The target is an OsmC family peroxiredoxin from Chloroflexota.

Target sequence: MAQEISAQVVLQEDRRFSGTAGSGYSVQLDGAVEVGSQSGLTPMEMMLIGLAGCSAMDVVSILEKKRQPVQGLEVRAFGNRRDTYPTVFESVTLEYIVRGEGIEPEDVEQAIHLSRERYCPVWAMLGESANITATFQLVQEEAAPMPGD

Starting minibinder: GRILDEVRSRDRERLVYIIELYRPREGRFYDVRELVLRYDPRTNLGTLDYRPLERFYSEDDAYRYLERERREFRQ

The two are predicted to dock like this:
Amino acid sequence: MAQEISAQVVLQEDRRFSGTAGSGYSVQLDGAVEVGSQSGLTPMEMMLIGLAGCSAMDVVSILEKKRQPVQGLEVRAFGNRRDTYPTVFESVTLEYIVRGEGIEPEDVEQAIHLSRERYCPVWAMLGESANITATFQLVQEEAAPMPGD
Amino acid sequence: GRILDEVRSRDRERLVYIIELYRPREGRFYDVRELVLRYDPRTNLGTLDYRPLERFYSEDDAYRYLERERREFRQ
């Protein structure tokens, strides 16, 4: 049987909505700056977070299996929207910032590739309509945090 | 999708692969795609650039295409 997941959004006031997943966790939504009060994520921002988050989880898992010494991972998403309605994403760039000493670039490349082509359902869905590209940066971390440096 | 087979260039910067895909209105098909990998060790910046090559509706046709690419990578 396919596993069902669910979500709901409930209007609070103006363009503010409370979104709750079937898991019980919530997020605050608001309209874009033109019509919103800047008190929550827009639906389009939620799409980017979903994409980046889905892929980030793939990449962390794959790098751990490859025994890479990952100390941190940030995935940024930058979307460019069409200027006619509906203003869908035409392109999205994912930027993976991988922190750790001795991370092999080929392993990061493979992790991203597998996320795109095998594991990330959000990438599979959005990639039908948007051109999604990827870059990564390796950031070396030489020691535990040193205050004042 | 499901990656069925792949070939990689000698410098490891290019990957050509068959991916099996399904869409409700189109059914099952097989894309051959290219991935170009670039990494600059001076800046620690890498990029992954994807390029569609050809779509097939026969698995055998996709494998025949990949075999031509495999032979070219050896040359």

Every structure described here is a computed model, and every gain, loss or tie is a prediction rather than a measurement.

What happens with N44V/L48I, both on the binder's fourth strand? The mutant ranks worse than the starting design. V44 keeps the backbone hydrogen bond and packing with target L138, and I48 still lies against target E109, I112 and F136, adding side-chain packing on A134. Nearby, binder Y50 loses its hydrogen bond to target H113 and its packing on E117. That may outweigh small gains elsewhere, though neither substitution can be singled out.

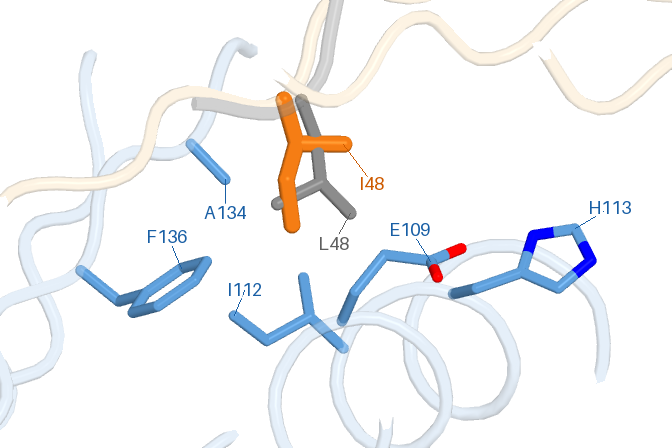
L48I beside target E109, I112, H113, A134 and F136, with the old side chain gray, the new one orange and target residues blue. These views use one predicted model apiece and draw its polar contacts as dashes; the text counts only contacts that most of the models share.

How does G1S/Y17N fare? It scores far below the parent sequence, and no reliable binding arrangement emerges. In the parent, G1 makes a backbone hydrogen bond with target E117, while Y17, on the second strand, rests on target H113 and E117 and hydrogen-bonds to the latter. Asparagine is probably too short to do both jobs, but the serine may also contribute.

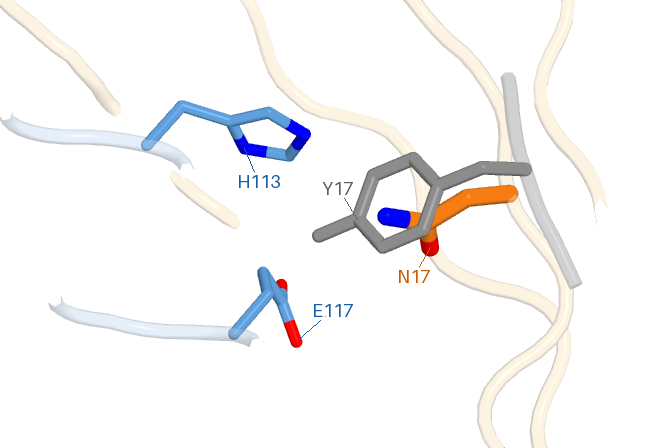
Y17N with target H113 and E117.

What about I3Q/Y50D? This pair is predicted to destabilize the complex severely, leaving the binder's placement uncertain. I3, on the first strand, normally covers target H113, and Y50 hydrogen-bonds to that histidine while lying against R116 and E117. Both substitutions strip nonpolar surface from this patch of target helix, and aspartate could also repel E117.

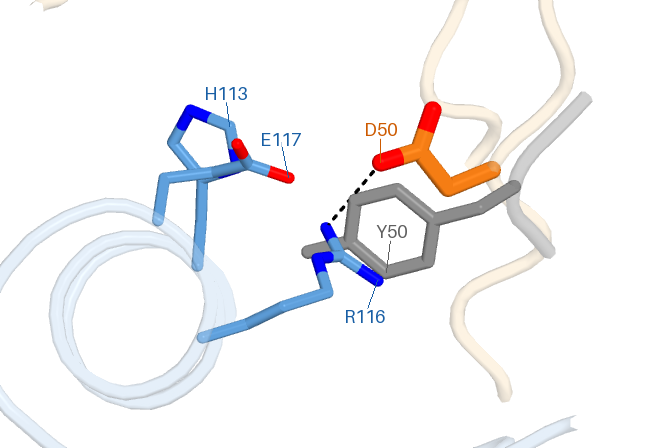
Y50D with target H113, R116 and E117.

Where does G1E/G46K land? It ranks far worse, again without a dependable model of the complex. G46 sits in the fourth strand, which pairs with a target strand, and its backbone hydrogen-bonds to target F136. A long lysine may not fit there. Alternatively, glutamate at binder position 1 may be unwelcome beside target E117.

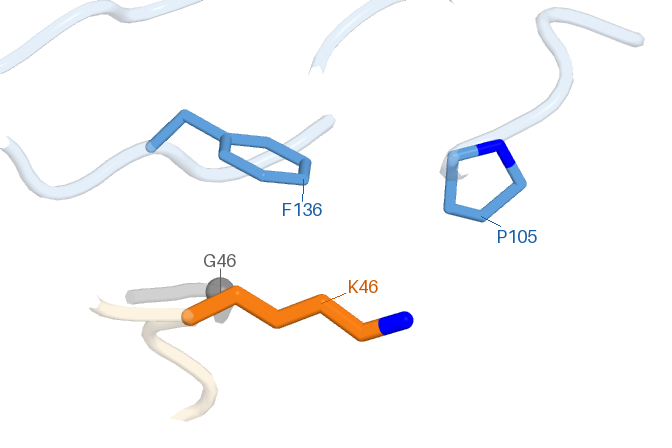
G46K with target P105 and F136.

What does R23Y/L35F do? The mutant scores far below the parent sequence. Y23 still touches target E128, but a neutral hydrogen bond replaces arginine's salt bridge. On the third strand, F35 reaches target E109 as well as H113, which leucine already covered. The lost charge pair is a plausible cost, though the larger ring could also be a poor fit.

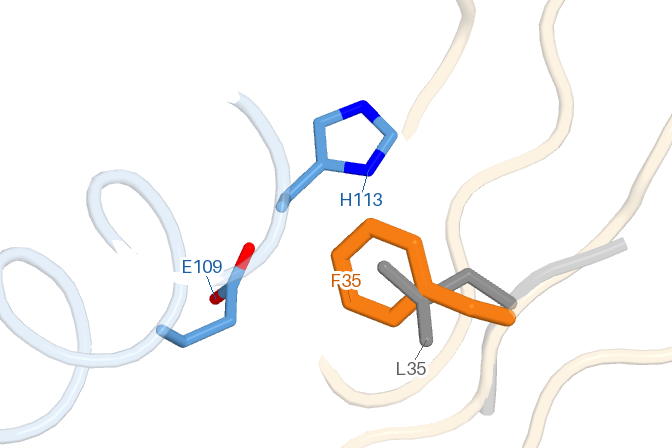
L35F with target E109 and H113.

And R12Y/Y50M? This one ranks worse. The binder loop residue R12 forms a salt bridge with target E106, which tyrosine only grazes. M50 stays against target R116 but gives up the hydrogen bond to H113 and the packing on E117. A flexible methionine may cover this part of the helix less well than a flat ring.

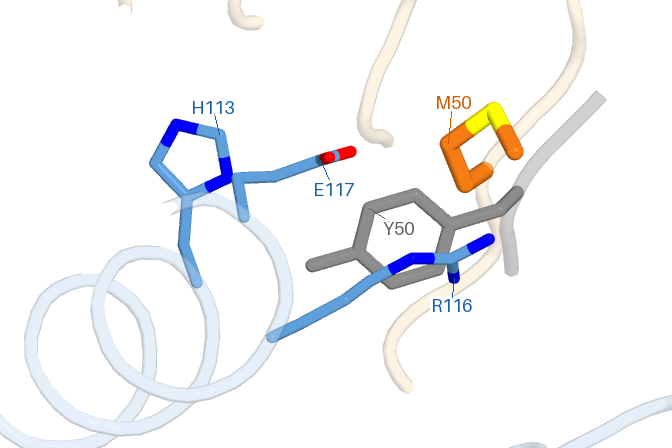
Y50M with target H113, R116 and E117.

How does L37F/T47Y compare? It is predicted to stabilize the complex and becomes the new parent sequence. L37, on the third strand, leaned on target E109, whereas F37 spans P105, E109 and F136, bridging the target's helix and strand. Y47 lies on target T135, as threonine did. The wider nonpolar coverage is a likely explanation, although the substitutions are not tested apart.

Elsewhere, binder R8 gains a salt bridge with target E109 and binder L35 now touches that glutamate, but both shifts also appear in lower-ranked mutants. Binder R12 loses its salt bridge to target E106, and Y50 its packing on target E117, so neither seems essential.

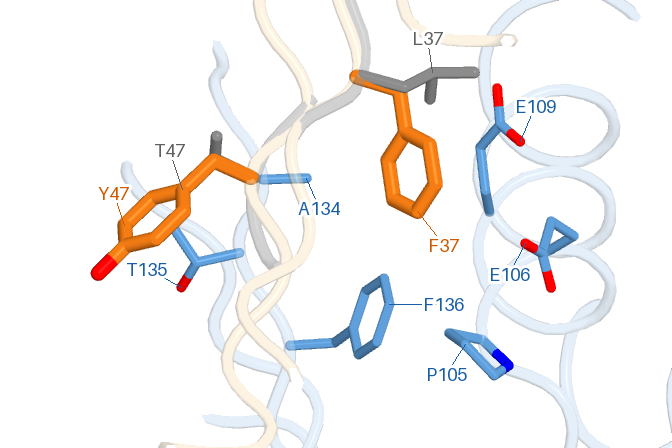
L37F and T47Y with target P105, E106, E109, A134, T135 and F136.

What is the effect of R12N/L15T? The mutant scores below the new parent. R12 was by now only brushing target E106, so asparagine's lack of contact probably costs little. L15, on the second strand, rested on target H113, and the shorter threonine makes no lasting contact. This suggests that the histidine needs its nonpolar cover.

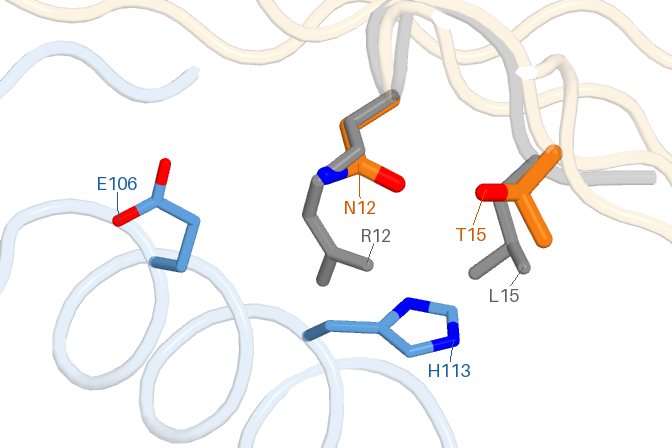
L15T and R12N with target E106 and H113.

What comes of I19L/N44R? It ranks better, and both substitutions are carried forward into the parent sequence. L19, on the second strand, sits against target E117 just as isoleucine did. R44 preserves the backbone hydrogen bond and packing with target L138 and extends to Q140, just beyond the target strand. Arginine's reach may be the advantage, though a subtler benefit from leucine remains possible.

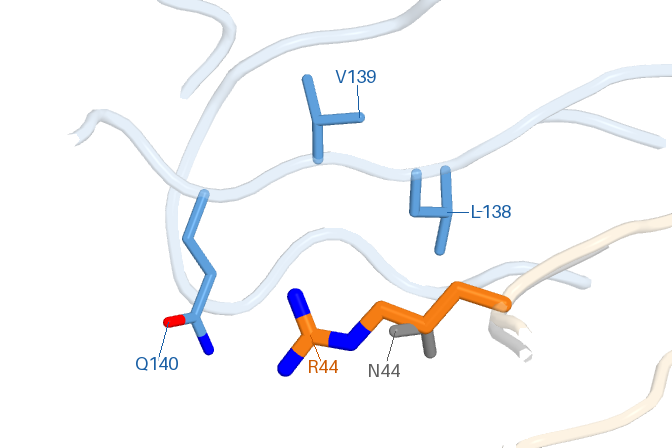
N44R with target L138, V139 and Q140.

How does the complex respond to Y17H/R23G? The pair is predicted to destabilize it greatly. H17 reproduces tyrosine's packing on target H113 and E117, and even the hydrogen bond to E117. G23, however, loses the salt bridge to target E128, and glycine tends to loosen a strand. Both mutants that remove R23 fall far, which points to that charge pair, although each carries another substitution.

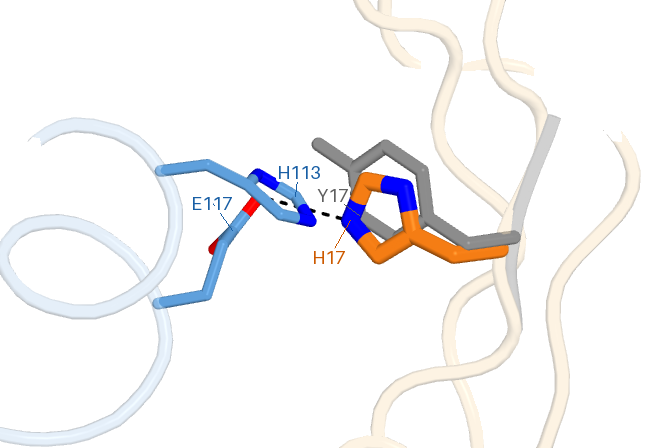
Y17H with target H113 and E117.

What happens when L45F/Y50P alters the fourth strand? The mutant ranks worse. F45 lies on target T135, where leucine lay on Q137, and the backbones of binder T43 and R44 pick up hydrogen bonds to Q137. P50 keeps contact with target R116 but loses both the packing and the hydrogen bond with H113. Proline also lacks a backbone NH and may distort the strand.

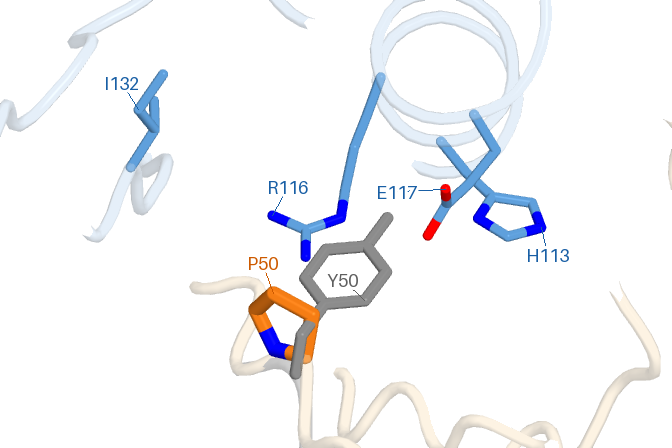
Y50P with target H113, R116, E117 and I132.

Where does R44K/Y50W stand? It scores far below the parent sequence, and the binder cannot be placed with confidence. Lysine keeps the positive charge of R44, which lay along target L138 and Q140. Tryptophan is bulkier than Y50 and may not fit against target H113 and R116, but this mutant alone cannot separate the two effects.

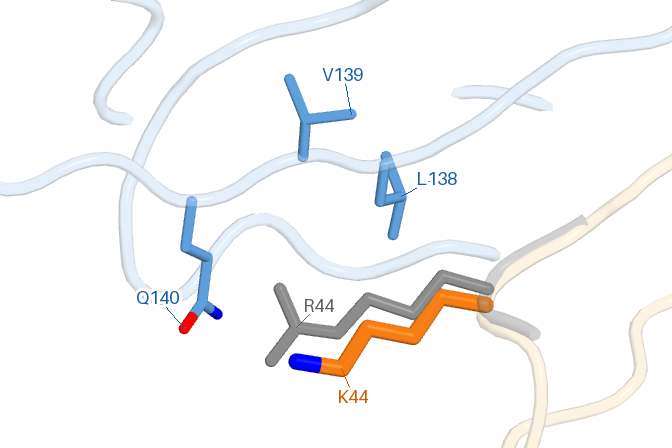
R44K with target L138, V139 and Q140.

What if the same lysine is paired differently, in R8F/R44K? This mutant also ranks far worse. On the first strand, F8 gives up the salt bridge to target E109 and finds no stable replacement. K44 retains the contacts with target L138 and hydrogen-bonds to Q140 instead of packing on it. Lysine is thus compatible with a defined complex, which casts suspicion on W50 in the previous mutant. Here, either the lost salt bridge or the lysine could account for the drop.

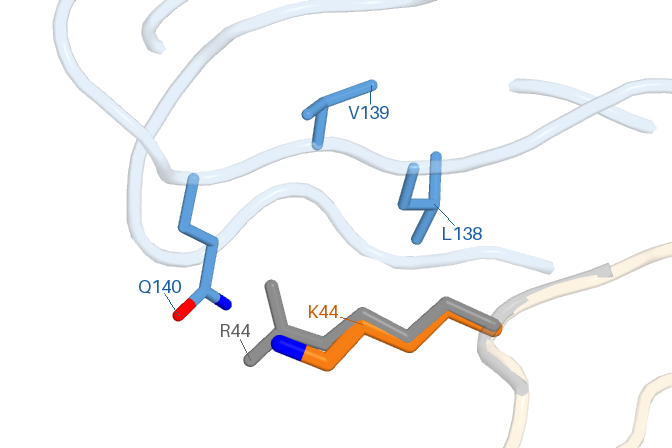
R44K with target L138, V139 and Q140.

How does E26N/R44N turn out? It is predicted to destabilize the complex substantially. Binder position 26, on the third strand, makes no persistent target contact with either side chain. Restoring N44 keeps the contacts with target L138 but loses Q140. That fits a preference for arginine, yet the contacts hardly explain so large a fall, and E26 may matter within the binder itself.

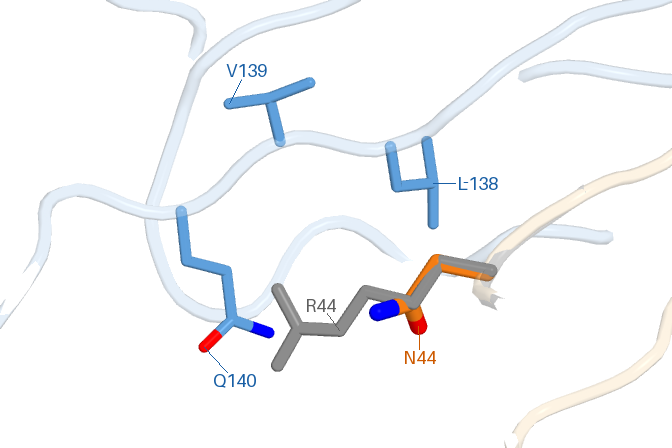
R44N with target L138, V139 and Q140.

What does L15Y/L48I bring? It scores far below the parent. Y15 leaves target H113 to pack on and hydrogen-bond with E109, and binder R8 loses its salt bridge to that glutamate, perhaps through competition. I48 keeps leucine's contacts, but binder Y50 loses its hydrogen bond to target H113. The same loss accompanied L48I earlier, hinting that a side chain branched close to the backbone shifts this strand.

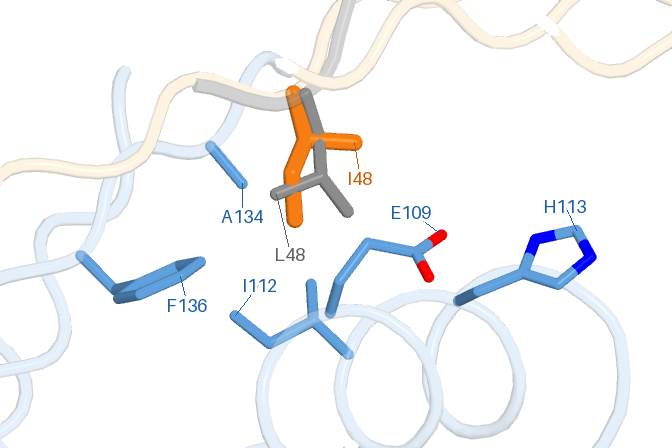
L48I with target E109, I112, H113, A134 and F136.

And what of L19A/Y50F? The mutant ranks about level with the parent sequence, which is retained. A19 scarcely reaches target E117. F50 leaves target H113 but keeps R116 and settles against W123, T133 and A134. Binder G1 also gains a backbone hydrogen bond to target E117, and binder Y17 a hydrogen bond to target R116. Tyrosine's hydroxyl therefore seems dispensable when the ring finds other packing, though gains and losses may be cancelling.

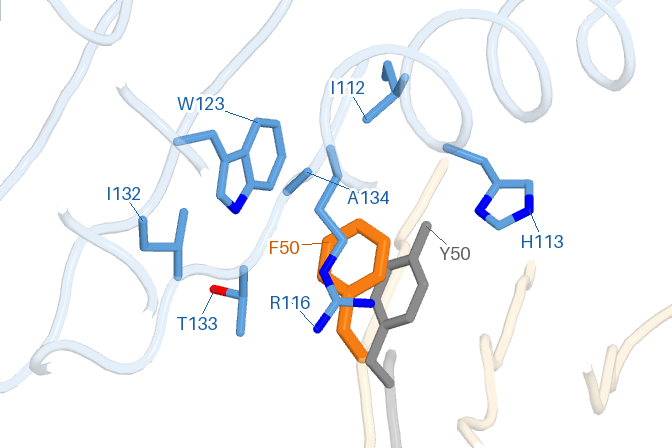
Y50F with target I112, H113, R116, W123, I132, T133 and A134.

The best design overall is I19L/L37F/N44R/T47Y, which ranks better than the start and has a confidently predicted interface.

Final sequence: GRILDEVRSRDRERLVYILELYRPREGRFYDVRELVFRYDPRTRLGYLDYRPLERFYSEDDAYRYLERERREFRQ

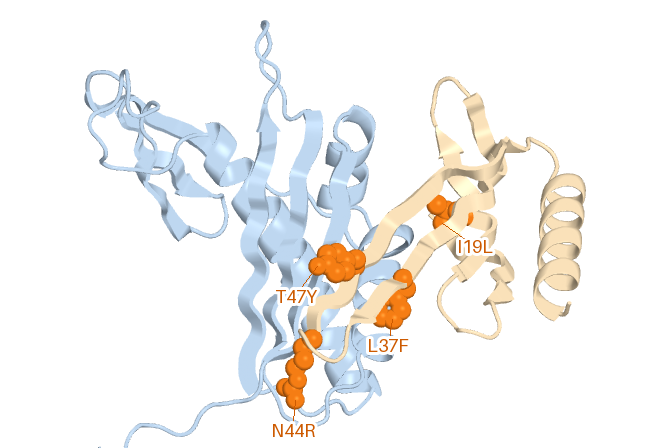
The final complex, with the target pale blue, the binder pale orange and the side chains that differ from the start as orange spheres.

The predictions favor a binder that pairs with the target's strand while covering the neighboring helix. Binder positions 44, 46 and 48 make backbone hydrogen bonds to target L138, F136 and A134. The preferred side chains along that strand are a long arginine at 44, glycine at 46, tyrosine at 47 and leucine at 48. Aromatic rings at binder 37 and 39 cover target P105 and F136.

On the helix, the models favor nonpolar I3, L15 and L35 around target H113, with binder Y17 bridging H113 and E117, and tyrosine or possibly phenylalanine at binder 50, against target R116. Binder arginines 8, 23 and 33 answer the target's E109, E128 and E117.

Since every mutant carries paired substitutions, the cautions are inferences. The predictions argue against removing R8 or R23, putting small polar side chains around target H113, crowding binder position 46, using isoleucine at 48, or replacing the ring at 50 with something charged, flexible, backbone-constraining or much bulkier.